Fitting an antibody to a loop on 2-amino-3-ketobutyrate CoA ligase

An aspartate sits in a loop just past the end of a helix, offering its negative charge to whatever comes near. It belongs to 2-amino-3-ketobutyrate CoA ligase from Bacillota, our target, and the binder is an antibody Fv. Every structure and outcome here is an in silico prediction, based on how a model rates the interface, and nothing is measured.

The target sequence, which may be one domain of the enzyme: MAAISAVMNKNDAILSDELNHTSIIDGCRLSKAKIICVNHSDMDDLRRKAKEAVESDQYNKVMYITDGVFSMDGDVAKLPEIVKIAEEFGLLTSLM

The starting antibody: VH: DVQLKQSGPGLVQPSQSLSITCTVSGFPSTHYSAHWVRQSPGKGLEWLGVIGIIGDTTYNAAFISRLTISKDNSKSQVFFKMNSLQANDTGIYYCGRRELNYPPHYWGQGTSVTVSS VL: DIQMTQTTSSLSASLGDRVTISCRASQDIDDRLNWYQQKPDGTVKLLIYYADVLESGVPSRFSGSGSGTDYSLTISNLEQEDIATYFCQQLLDYPRTFGGGTKLEIK

Co-folded model of the target and the binder:
Amino acid sequence: MAAISAVMNKNDAILSDELNHTSIIDGCRLSKAKIICVNHSDMDDLRRKAKEAVESDQYNKVMYITDGVFSMDGDVAKLPEIVKIAEEFGLLTSLM
Amino acid sequence: DVQLKQSGPGLVQPSQSLSITCTVSGFPSTHYSAHWVRQSPGKGLEWLGVIGIIGDTTYNAAFISRLTISKDNSKSQVFFKMNSLQANDTGIYYCGRRELNYPPHYWGQGTSVTVSS
Amino acid sequence: DIQMTQTTSSLSASLGDRVTISCRASQDIDDRLNWYQQKPDGTVKLLIYYADVLESGVPSRFSGSGSGTDYSLTISNLEQEDIATYFCQQLLDYPRTFGGGTKLEIK
């Protein structure tokens, strides 16, 4: 929680997985950054919302935050696509 | 330090095209947006358009039919082309650049453009 | 389009004075507002972004305030170098519209 607000502020945006743990959500709120909810493990939704956030040209930083491994979901294999999207749009990433 | 330098002709004949190149030095980045703004005696500052972080363009509706903005990241250059210039297009044209994840805008020195017969 | 209004087009003040330049938006712009200084030679410099954040290297005598539709730039302890035209710009939506400018002169 303290780490998020150390790097993110009201001038920034956070793309947050809808299933993120409450402690992650609370840390995002403390930063005062714009929070954009992303459907769980939906890479098309992530790409669309990342594009909208960066092309709006309104935010200094844009970060994607997700609970590092959603192993109970079986979707760990999506990490390569997440990295590709982050590189494409210049996103900061946090796998908590 | 980051510097934005603009190049292009200062005198343009009516109905001709204006081309301006904005070049950045001192800051390697691939995730930036570039805005174009002009200042004219009758209208003050006008936002003309932007090329975004991933290359999508958005233009002011008044200019969309004759304006093209592009960029070449390998050369750190942004290109502005406006067709069919008329006398009321006379003014100073500025490029502005914003880096994602870094401090706010940098402005070029401006390009003074006169459209005369 | 969001309209930005600076009702004062010209302002005259003495060295050492405190001046306030106003900017009004036609709708709530959620602090998405920049202030720029244009010197007589045409050079343009960002002073304030996100309504109240001072850009690096800008003297602390400049400050921004306001919210919603009403924003202000305050210059305290005016200096000769502050002779310029000051513009606001909204960054909520495209087109990124500007105010008409306020020209500041020193008596």
């Amino acid at each position: 929680m303290a780490a998020i607000s150390a790097v993110m502020n009201k001038n920034d945006a956070i793309l947050s997985d809808e299933l993120n743990h409450t402690s992650i959500i609370d840390g995002c709120r403390l930063s005062k950054a714009k929070i954009i909810c992303v459907n769980h493990s939906d890479m098309d939704d992530l790409r669309r919302k990342a594009k909208e956030a960066v092309e709006s040209d309104q935010y200094n930083k844009v970060m994607y935050i997700t609970d590092g491994v959603f192993s109970m979901d079986g979707d760990v294999a999506k990490l390569p696509e997440i990295v590709k999207i982050a590189e494409e749009f210049g996103l900061l990433t946090s796998l908590m | 330090d980051v510097q934005l330098k603009q190049s292009g002709p200062g005198l343009v004949q009516p109905s001709q095209s204006l081309s301006i190149t904005c070049t950045v030095s001192g800051f390697p980045s691939t995730h930036y947006s570039a805005h174009w703004v002009r200042q004219s005696p009758g209208k003050g500052l006008e936002w003309l358009g932007v090329i975004g972080i991933i290359g999508d363009t958005t233009y002011n509706a008044a200019f969309i039919s004759r304006l093209t903005i592009s960029k070449d990241n390998s050369k750190s250059q942004v290109f502005f082309k406006m067709n069919s210039l008329q006398a009321n297009d006379t003014g100073i044209y500025y490029c502005g650049r914003r880096e994602l994840n870094y401090p706010p805008h940098y402005w070029g020195q401006g390009t003074s453009v006169t459209v005369s017969s | 389009d969001i309209q930005m209004t600076q009702t004062t087009s010209s302002l005259s003040a003495s060295l050492g004075d405190r001046v306030t330049i106003s900017c009004r938006a036609s709708q709530d712009i959620d602090d998405r507002l920049n202030w720029y200084q244009q010197k007589p030679d045409g050079t343009v410099k960002l002073l304030i972004y996100y309504a109240d954040v001072l850009e690096s290297g800008v003297p602390s005598r400049f400050s921004g305030s306001g919210s919603g539709t009403d924003y202000s730039l305050t210059i305290s302890n005016l200096e000769q170098e502050d002779i310029a035209t000051y513009f606001c710009q909204q960054l909520l939506d495209y087109p990124r519209t500007f105010g008409g400018g306020t020209k500041l002169e020193i008596k």

Numbering runs sequentially along each chain and follows no antibody scheme. The aspartate is target D57. At the start, it forms a salt bridge with heavy-chain R98 and hydrogen bonds with heavy-chain S33 and H35. The heavy chain also reaches the target's K51 to E55 and E87 to L92, while the light chain meets target K10, N11 and Q58. Each trial is compared with the current lead, initially this antibody.

What happens with light-chain R to S at position 32 and L to Y at position 92? The modelled interaction gets much weaker. In CDR-L1, R32 grazes target K10, Q58 and Y59, while the short serine only brushes Q58. In CDR-L3, position 92 keeps its hydrogen bond to Q58, which uses the antibody's backbone. Some light-chain contacts appear, but heavy-chain H31, I53 and I54 lose hydrogen bonds to the target. Losing arginine's reach may matter, though this pair cannot separate the mutations.

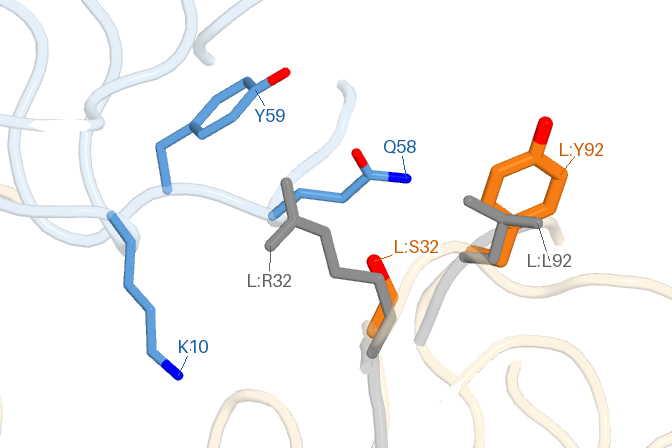
Light-chain R to S at position 32 and L to Y at position 92 near target K10, Q58 and Y59, with old side chains gray, new ones orange and target residues blue. The close-ups each come from a single predicted structure, whose polar contacts are dashed; the discussion ignores those that don't recur across predictions.

How about heavy-chain N to Q at position 101 with light-chain Y to L at position 50? Predicted binding falls sharply, and the model cannot place the antibody reliably. In the current lead, N101 of CDR-H3 pairs backbone to backbone with target N60, hydrogen bonds to the backbone of G90 and rests against K61 and L92. Y50 of CDR-L2 bonds to the backbone of target N11 and Q58. Glutamine puts the amide farther out and leucine has no hydroxyl, so either could disturb these bonds.

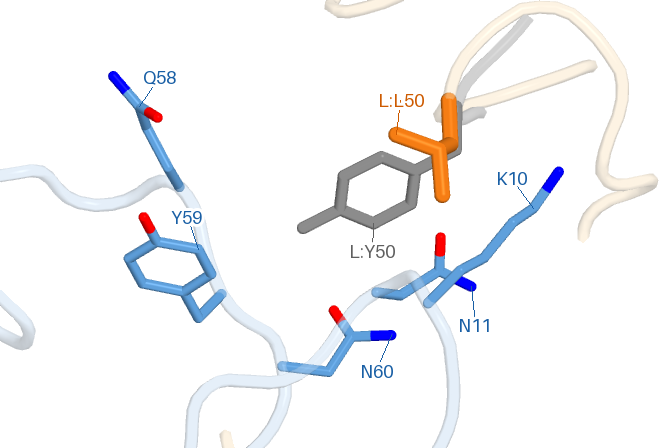
Light-chain Y to L at position 50, laid onto the earlier pose beside target K10, N11, Q58, Y59 and N60.

What comes of heavy-chain D to N at position 56 and L to V at position 100? The modelled interaction weakens. D56 in CDR-H2 lies near the like-charged target E55 but forms a salt bridge with K51. Asparagine removes both the repulsion and the bridge, and simply rests on E55. In CDR-H3, leucine sits against target G90, which the shorter valine hardly reaches. Hydrogen bonds to target E55 and Q58 also go. Lost charge pairing and looser packing are both plausible causes.

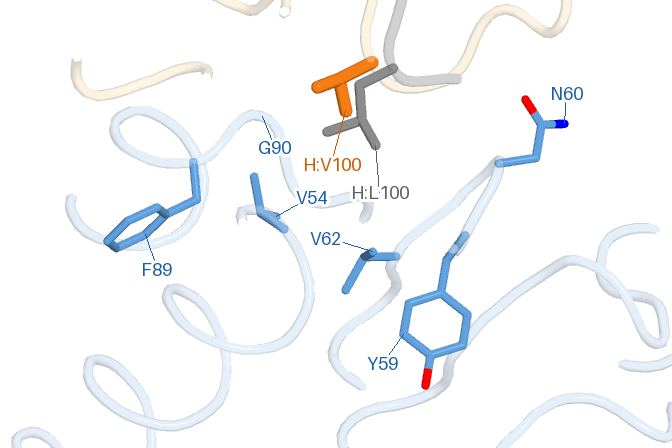
Heavy-chain L to V at position 100, with target V54, Y59, N60, F89 and G90 nearby.

Can the heavy chain take R to K at position 98? The predicted interaction is weaker. This CDR-H3 lysine keeps the salt bridge to target D57 and the hydrogen bond to the Y59 backbone, and adds one to the D57 backbone. Heavy-chain I53 and I54 lose their backbone bonds to target E55, but the local contacts offer no clear reason for the decline.

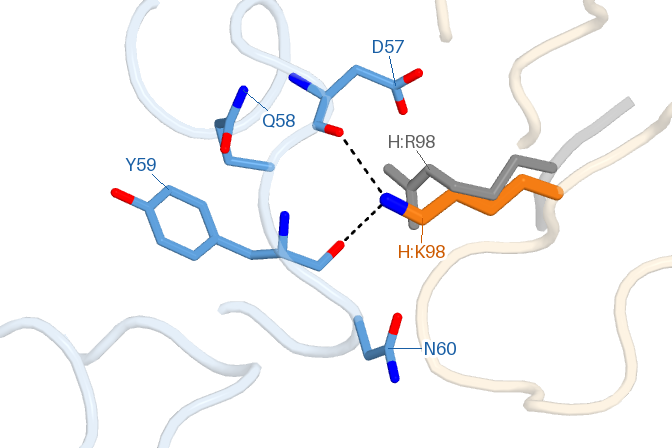
Heavy-chain R to K at position 98 beside target D57, Q58, Y59 and N60.

What does light-chain Y to E at position 94 do? It leaves the modelled interaction far weaker. The CDR-L3 tyrosine skims target E55, S56 and D57, whereas glutamate makes no lasting contact. Light-chain R96 trades its bond to the D57 backbone for a salt bridge, and heavy-chain H35 loses its bond to D57. The likely trouble is that a negative charge replaces a ring beside an already acidic patch.

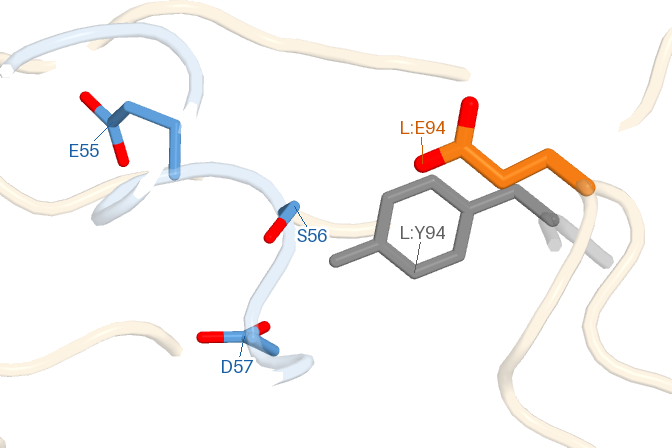
Light-chain Y to E at position 94 near target E55, S56 and D57.

And light-chain L to Y at position 91 together with Y to W at position 94? The modelled interaction gets stronger, and this design becomes the current lead. Both CDR-L3 positions go from glancing contact to real packing, Y91 against target Q58 and W94 against S56 and D57. Light-chain Y49 and Y50 settle against target N11 and K10, although Y50 loses its bond to Q58. Broad rings probably cover this polar loop well without adding charge, but the credit belongs to the pair.

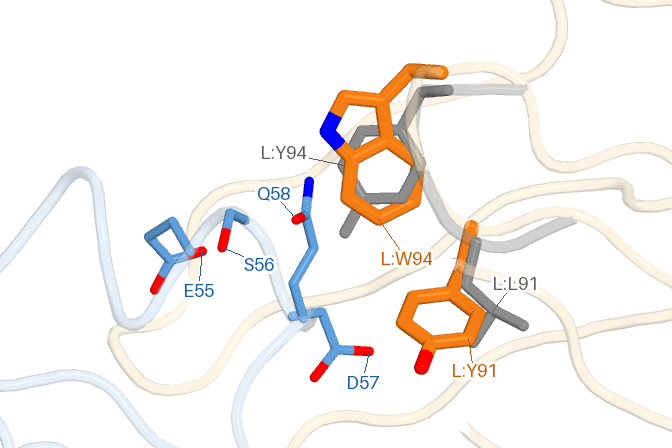
Light-chain L to Y at position 91 and Y to W at position 94, with target E55, S56, D57 and Q58.

Does heavy-chain H to Y at position 31 make a difference? Predicted binding stays about level, so histidine remains. From CDR-H1, it hydrogen bonds to the backbone of target E87, E88 and G90. Tyrosine keeps only the E87 bond, but lies against E87 as well as F89 and G90. The extra packing may offset the lost bonds.

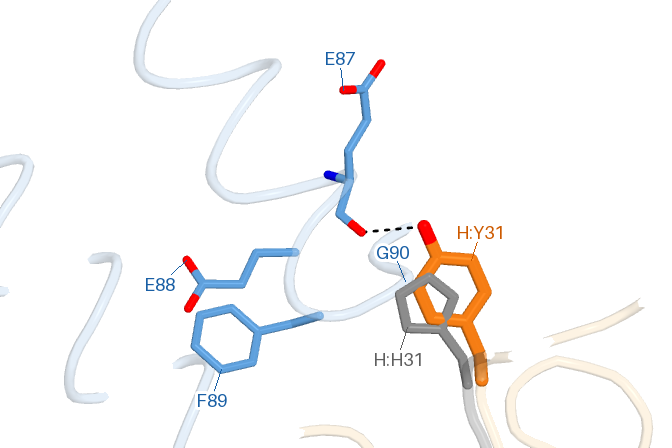
Heavy-chain H to Y at position 31 beside target E87, E88, F89 and G90.

What about light-chain V to T at position 53? The modelled interaction is essentially unchanged, and valine stays. These similarly shaped side chains both just brush target K10 and N11 from CDR-L2, and the new hydroxyl finds no steady partner on the target.

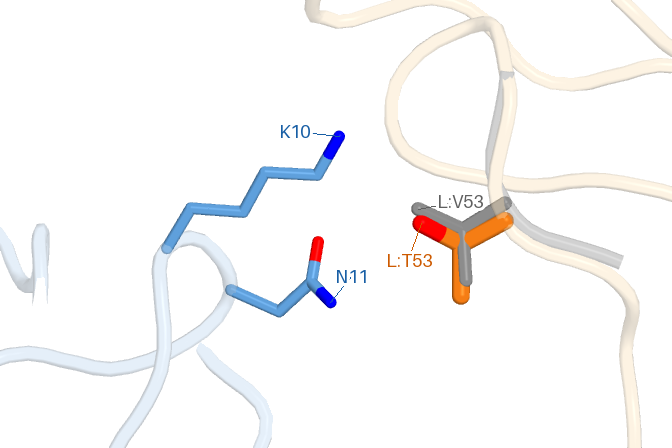
Light-chain V to T at position 53 near target K10 and N11.

How does heavy-chain R to K at position 98 fare on the current lead? This time the predicted interaction holds about steady, and arginine is retained. Lysine again preserves the salt bridge to target D57 and the bond to the Y59 backbone. The bonds from heavy-chain I53 and I54 to target E55 vanish again too, so their loss alone does not explain the earlier decline. Lysine's cost seems to depend on the surrounding design.

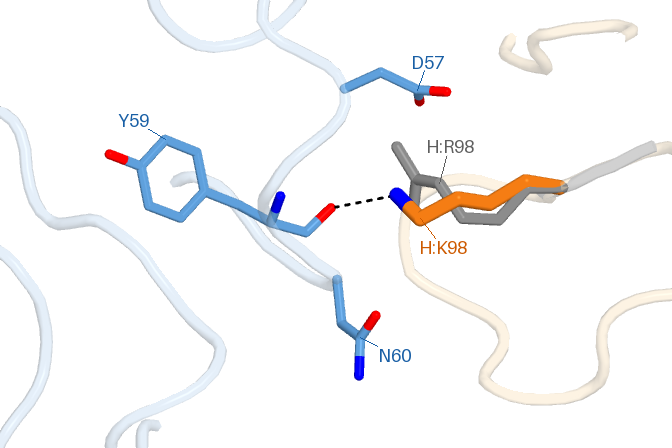
Heavy-chain R to K at position 98, with target D57, Y59 and N60.

What follows from heavy-chain R to Y at position 98 and N to E at position 101? The modelled interaction becomes much weaker, with no trustworthy pose to inspect. Tyrosine cannot reproduce arginine's salt bridge to target D57, and charged glutamate cannot donate asparagine's hydrogen bond to the target G90 backbone. Either loss could unseat CDR-H3.

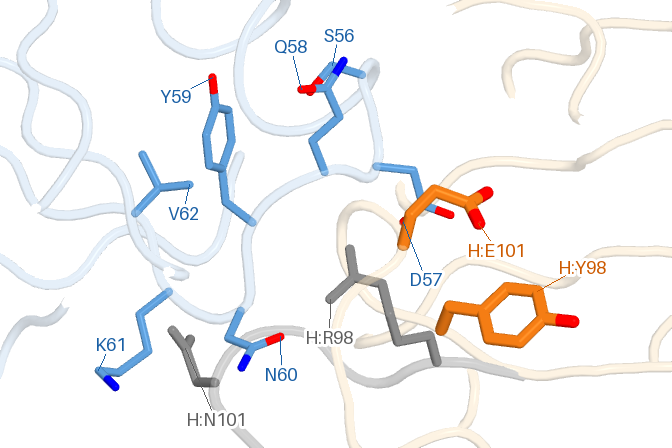
Heavy-chain R to Y at position 98 and N to E at position 101, laid onto the earlier pose along target S56 to V62.

What if heavy-chain N to F at position 101 comes with light-chain Y to R at position 91? Again, predicted binding drops steeply. Phenylalanine keeps the backbone pairing with target N60 and lies against K61 and L92, but loses the bond to G90. Heavy-chain H31 also loses its G90 bond and its packing on F89. Arginine still contacts target Q58 and adds a bond to the D57 backbone. The loosened hold around G90 may be responsible, as may the loss of the tyrosine ring.

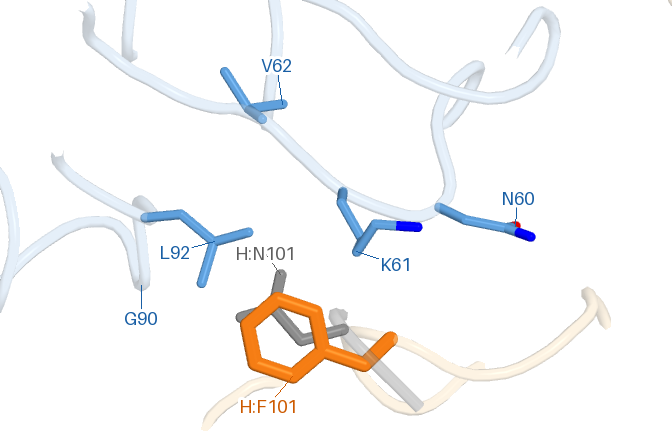
Heavy-chain N to F at position 101 near target N60, K61, G90 and L92.

What does light-chain Y to G at position 91 do alone? The modelled interaction is far weaker. Without a side chain, this position scarcely meets target Q58. Light-chain R32 now leans on Q58 and heavy-chain N101 on target K61, while heavy-chain H31 and I54 lose contacts. This single mutation shows that the prediction depends on position 91, probably through its cover of Q58, though glycine may also loosen the loop.

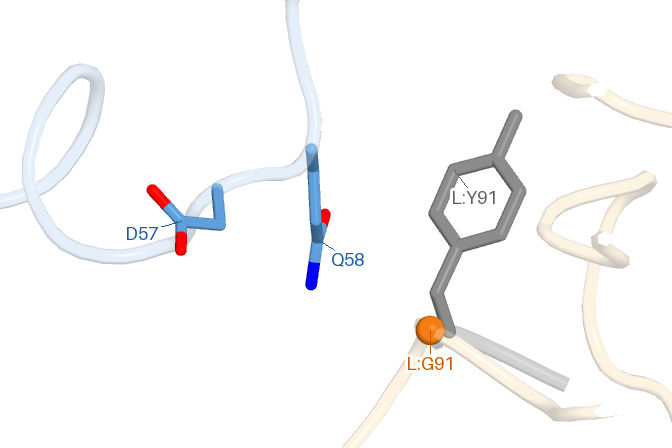
Light-chain Y to G at position 91 beside target D57 and Q58.

And light-chain Y to T at position 91? The predicted interaction weakens, though less than with glycine. Threonine also makes only faint contact with target Q58, and light-chain Y49 no longer rests on target N11. A small side chain apparently cannot replace the ring's surface, even with a hydroxyl of its own.

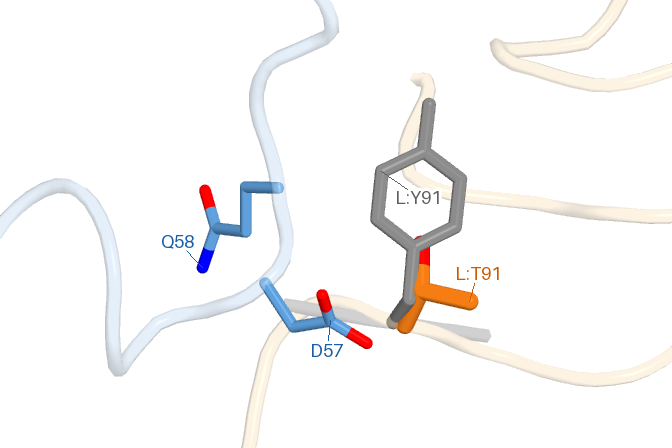
Light-chain Y to T at position 91, with target D57 and Q58.

What happens with heavy-chain G to F at position 52? The modelled interaction strengthens, and the mutation joins the current lead. Glycine in CDR-H2 hardly meets target E55, while phenylalanine lies against it. Heavy-chain I54 gains contact with target E88, although H31 loses its packing on F89 and its bonds to E88 and G90. The ring seems to fill unused space beside the helix, where even a glutamate offers carbon atoms to pack against.

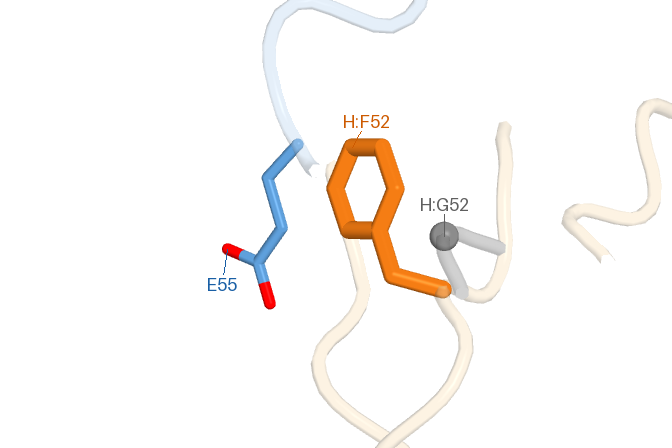
Heavy-chain G to F at position 52 beside target E55.

How do heavy-chain D to E at position 56 and L to F at position 100 fare? Together they give a weaker modelled interaction. Glutamate keeps both the salt bridge to target K51 and the unfavorable closeness to E55. Leucine touches target V54 and G90, but phenylalanine holds only V54, and light-chain Y49 loses a hydrogen bond to target N60. The contacts suggest a poorer fit at position 100, though neither mutation is tested alone.

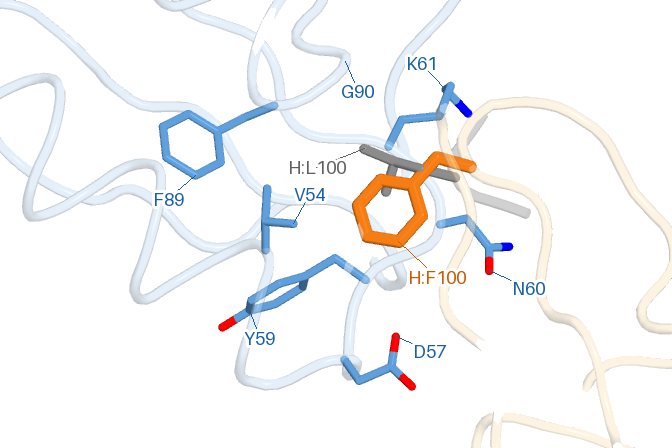
Heavy-chain L to F at position 100, with target V54, N60, F89 and G90 among the residues drawn.

What about light-chain L to Y at position 92 by itself? Predicted binding hardly moves, and leucine stays. The hydrogen bond to target Q58 survives, as expected for one made by the backbone. This points to the serine at light-chain position 32 as the likelier problem in the first trial, although the background has since changed.

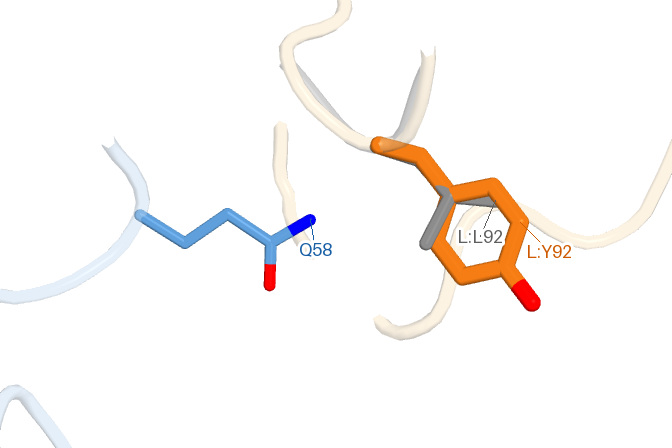
Light-chain L to Y at position 92 beside target Q58.

The best design carries light-chain L to Y at position 91 and Y to W at position 94, plus heavy-chain G to F at position 52. Its modelled interaction is far stronger than the starting antibody's, and the model is confident in the interface.

Its sequences are: VH: DVQLKQSGPGLVQPSQSLSITCTVSGFPSTHYSAHWVRQSPGKGLEWLGVIFIIGDTTYNAAFISRLTISKDNSKSQVFFKMNSLQANDTGIYYCGRRELNYPPHYWGQGTSVTVSS VL: DIQMTQTTSSLSASLGDRVTISCRASQDIDDRLNWYQQKPDGTVKLLIYYADVLESGVPSRFSGSGSGTDYSLTISNLEQEDIATYFCQQYLDWPRTFGGGTKLEIK

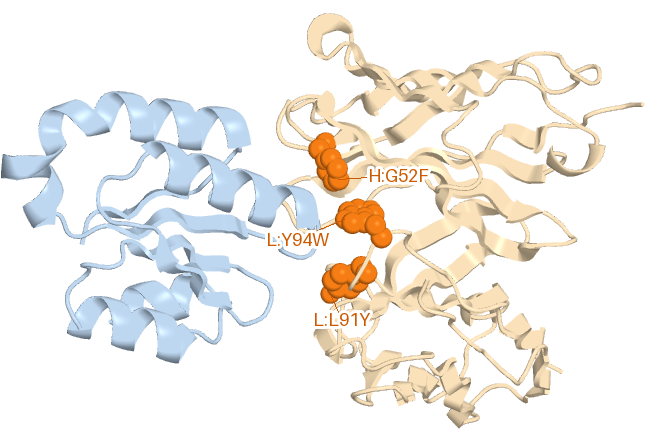
The whole final complex, with the target pale blue, the antibody pale orange and side chains that differ from the start as orange spheres.

For this target, the predictions favor a polar core surrounded by aromatic packing. Target D57 pairs with a positive charge at heavy-chain position 98, where arginine is the safer choice, and takes hydrogen bonds from heavy-chain S33 and H35. Around it, the preferred rings are heavy-chain F52 against target E55, light-chain Y91 against Q58 and light-chain W94 against D57.

Farther out, the predictions favor keeping heavy-chain N101 for the backbone around target N60 and G90, L100 for V54 and G90, and D56 for K51, along with light-chain R32 for Q58 and Y50 for K10 and N11. That evidence is less direct, since each is changed only in pairs. Light-chain D52 also bridges to target K10 but goes untested. Heavy-chain position 31 and light-chain positions 53 and 92 tolerate the swaps tried. The clearest things to avoid, by these predictions, are a small side chain at light-chain position 91 and a negative charge at light-chain position 94, next to the target's acidic patch.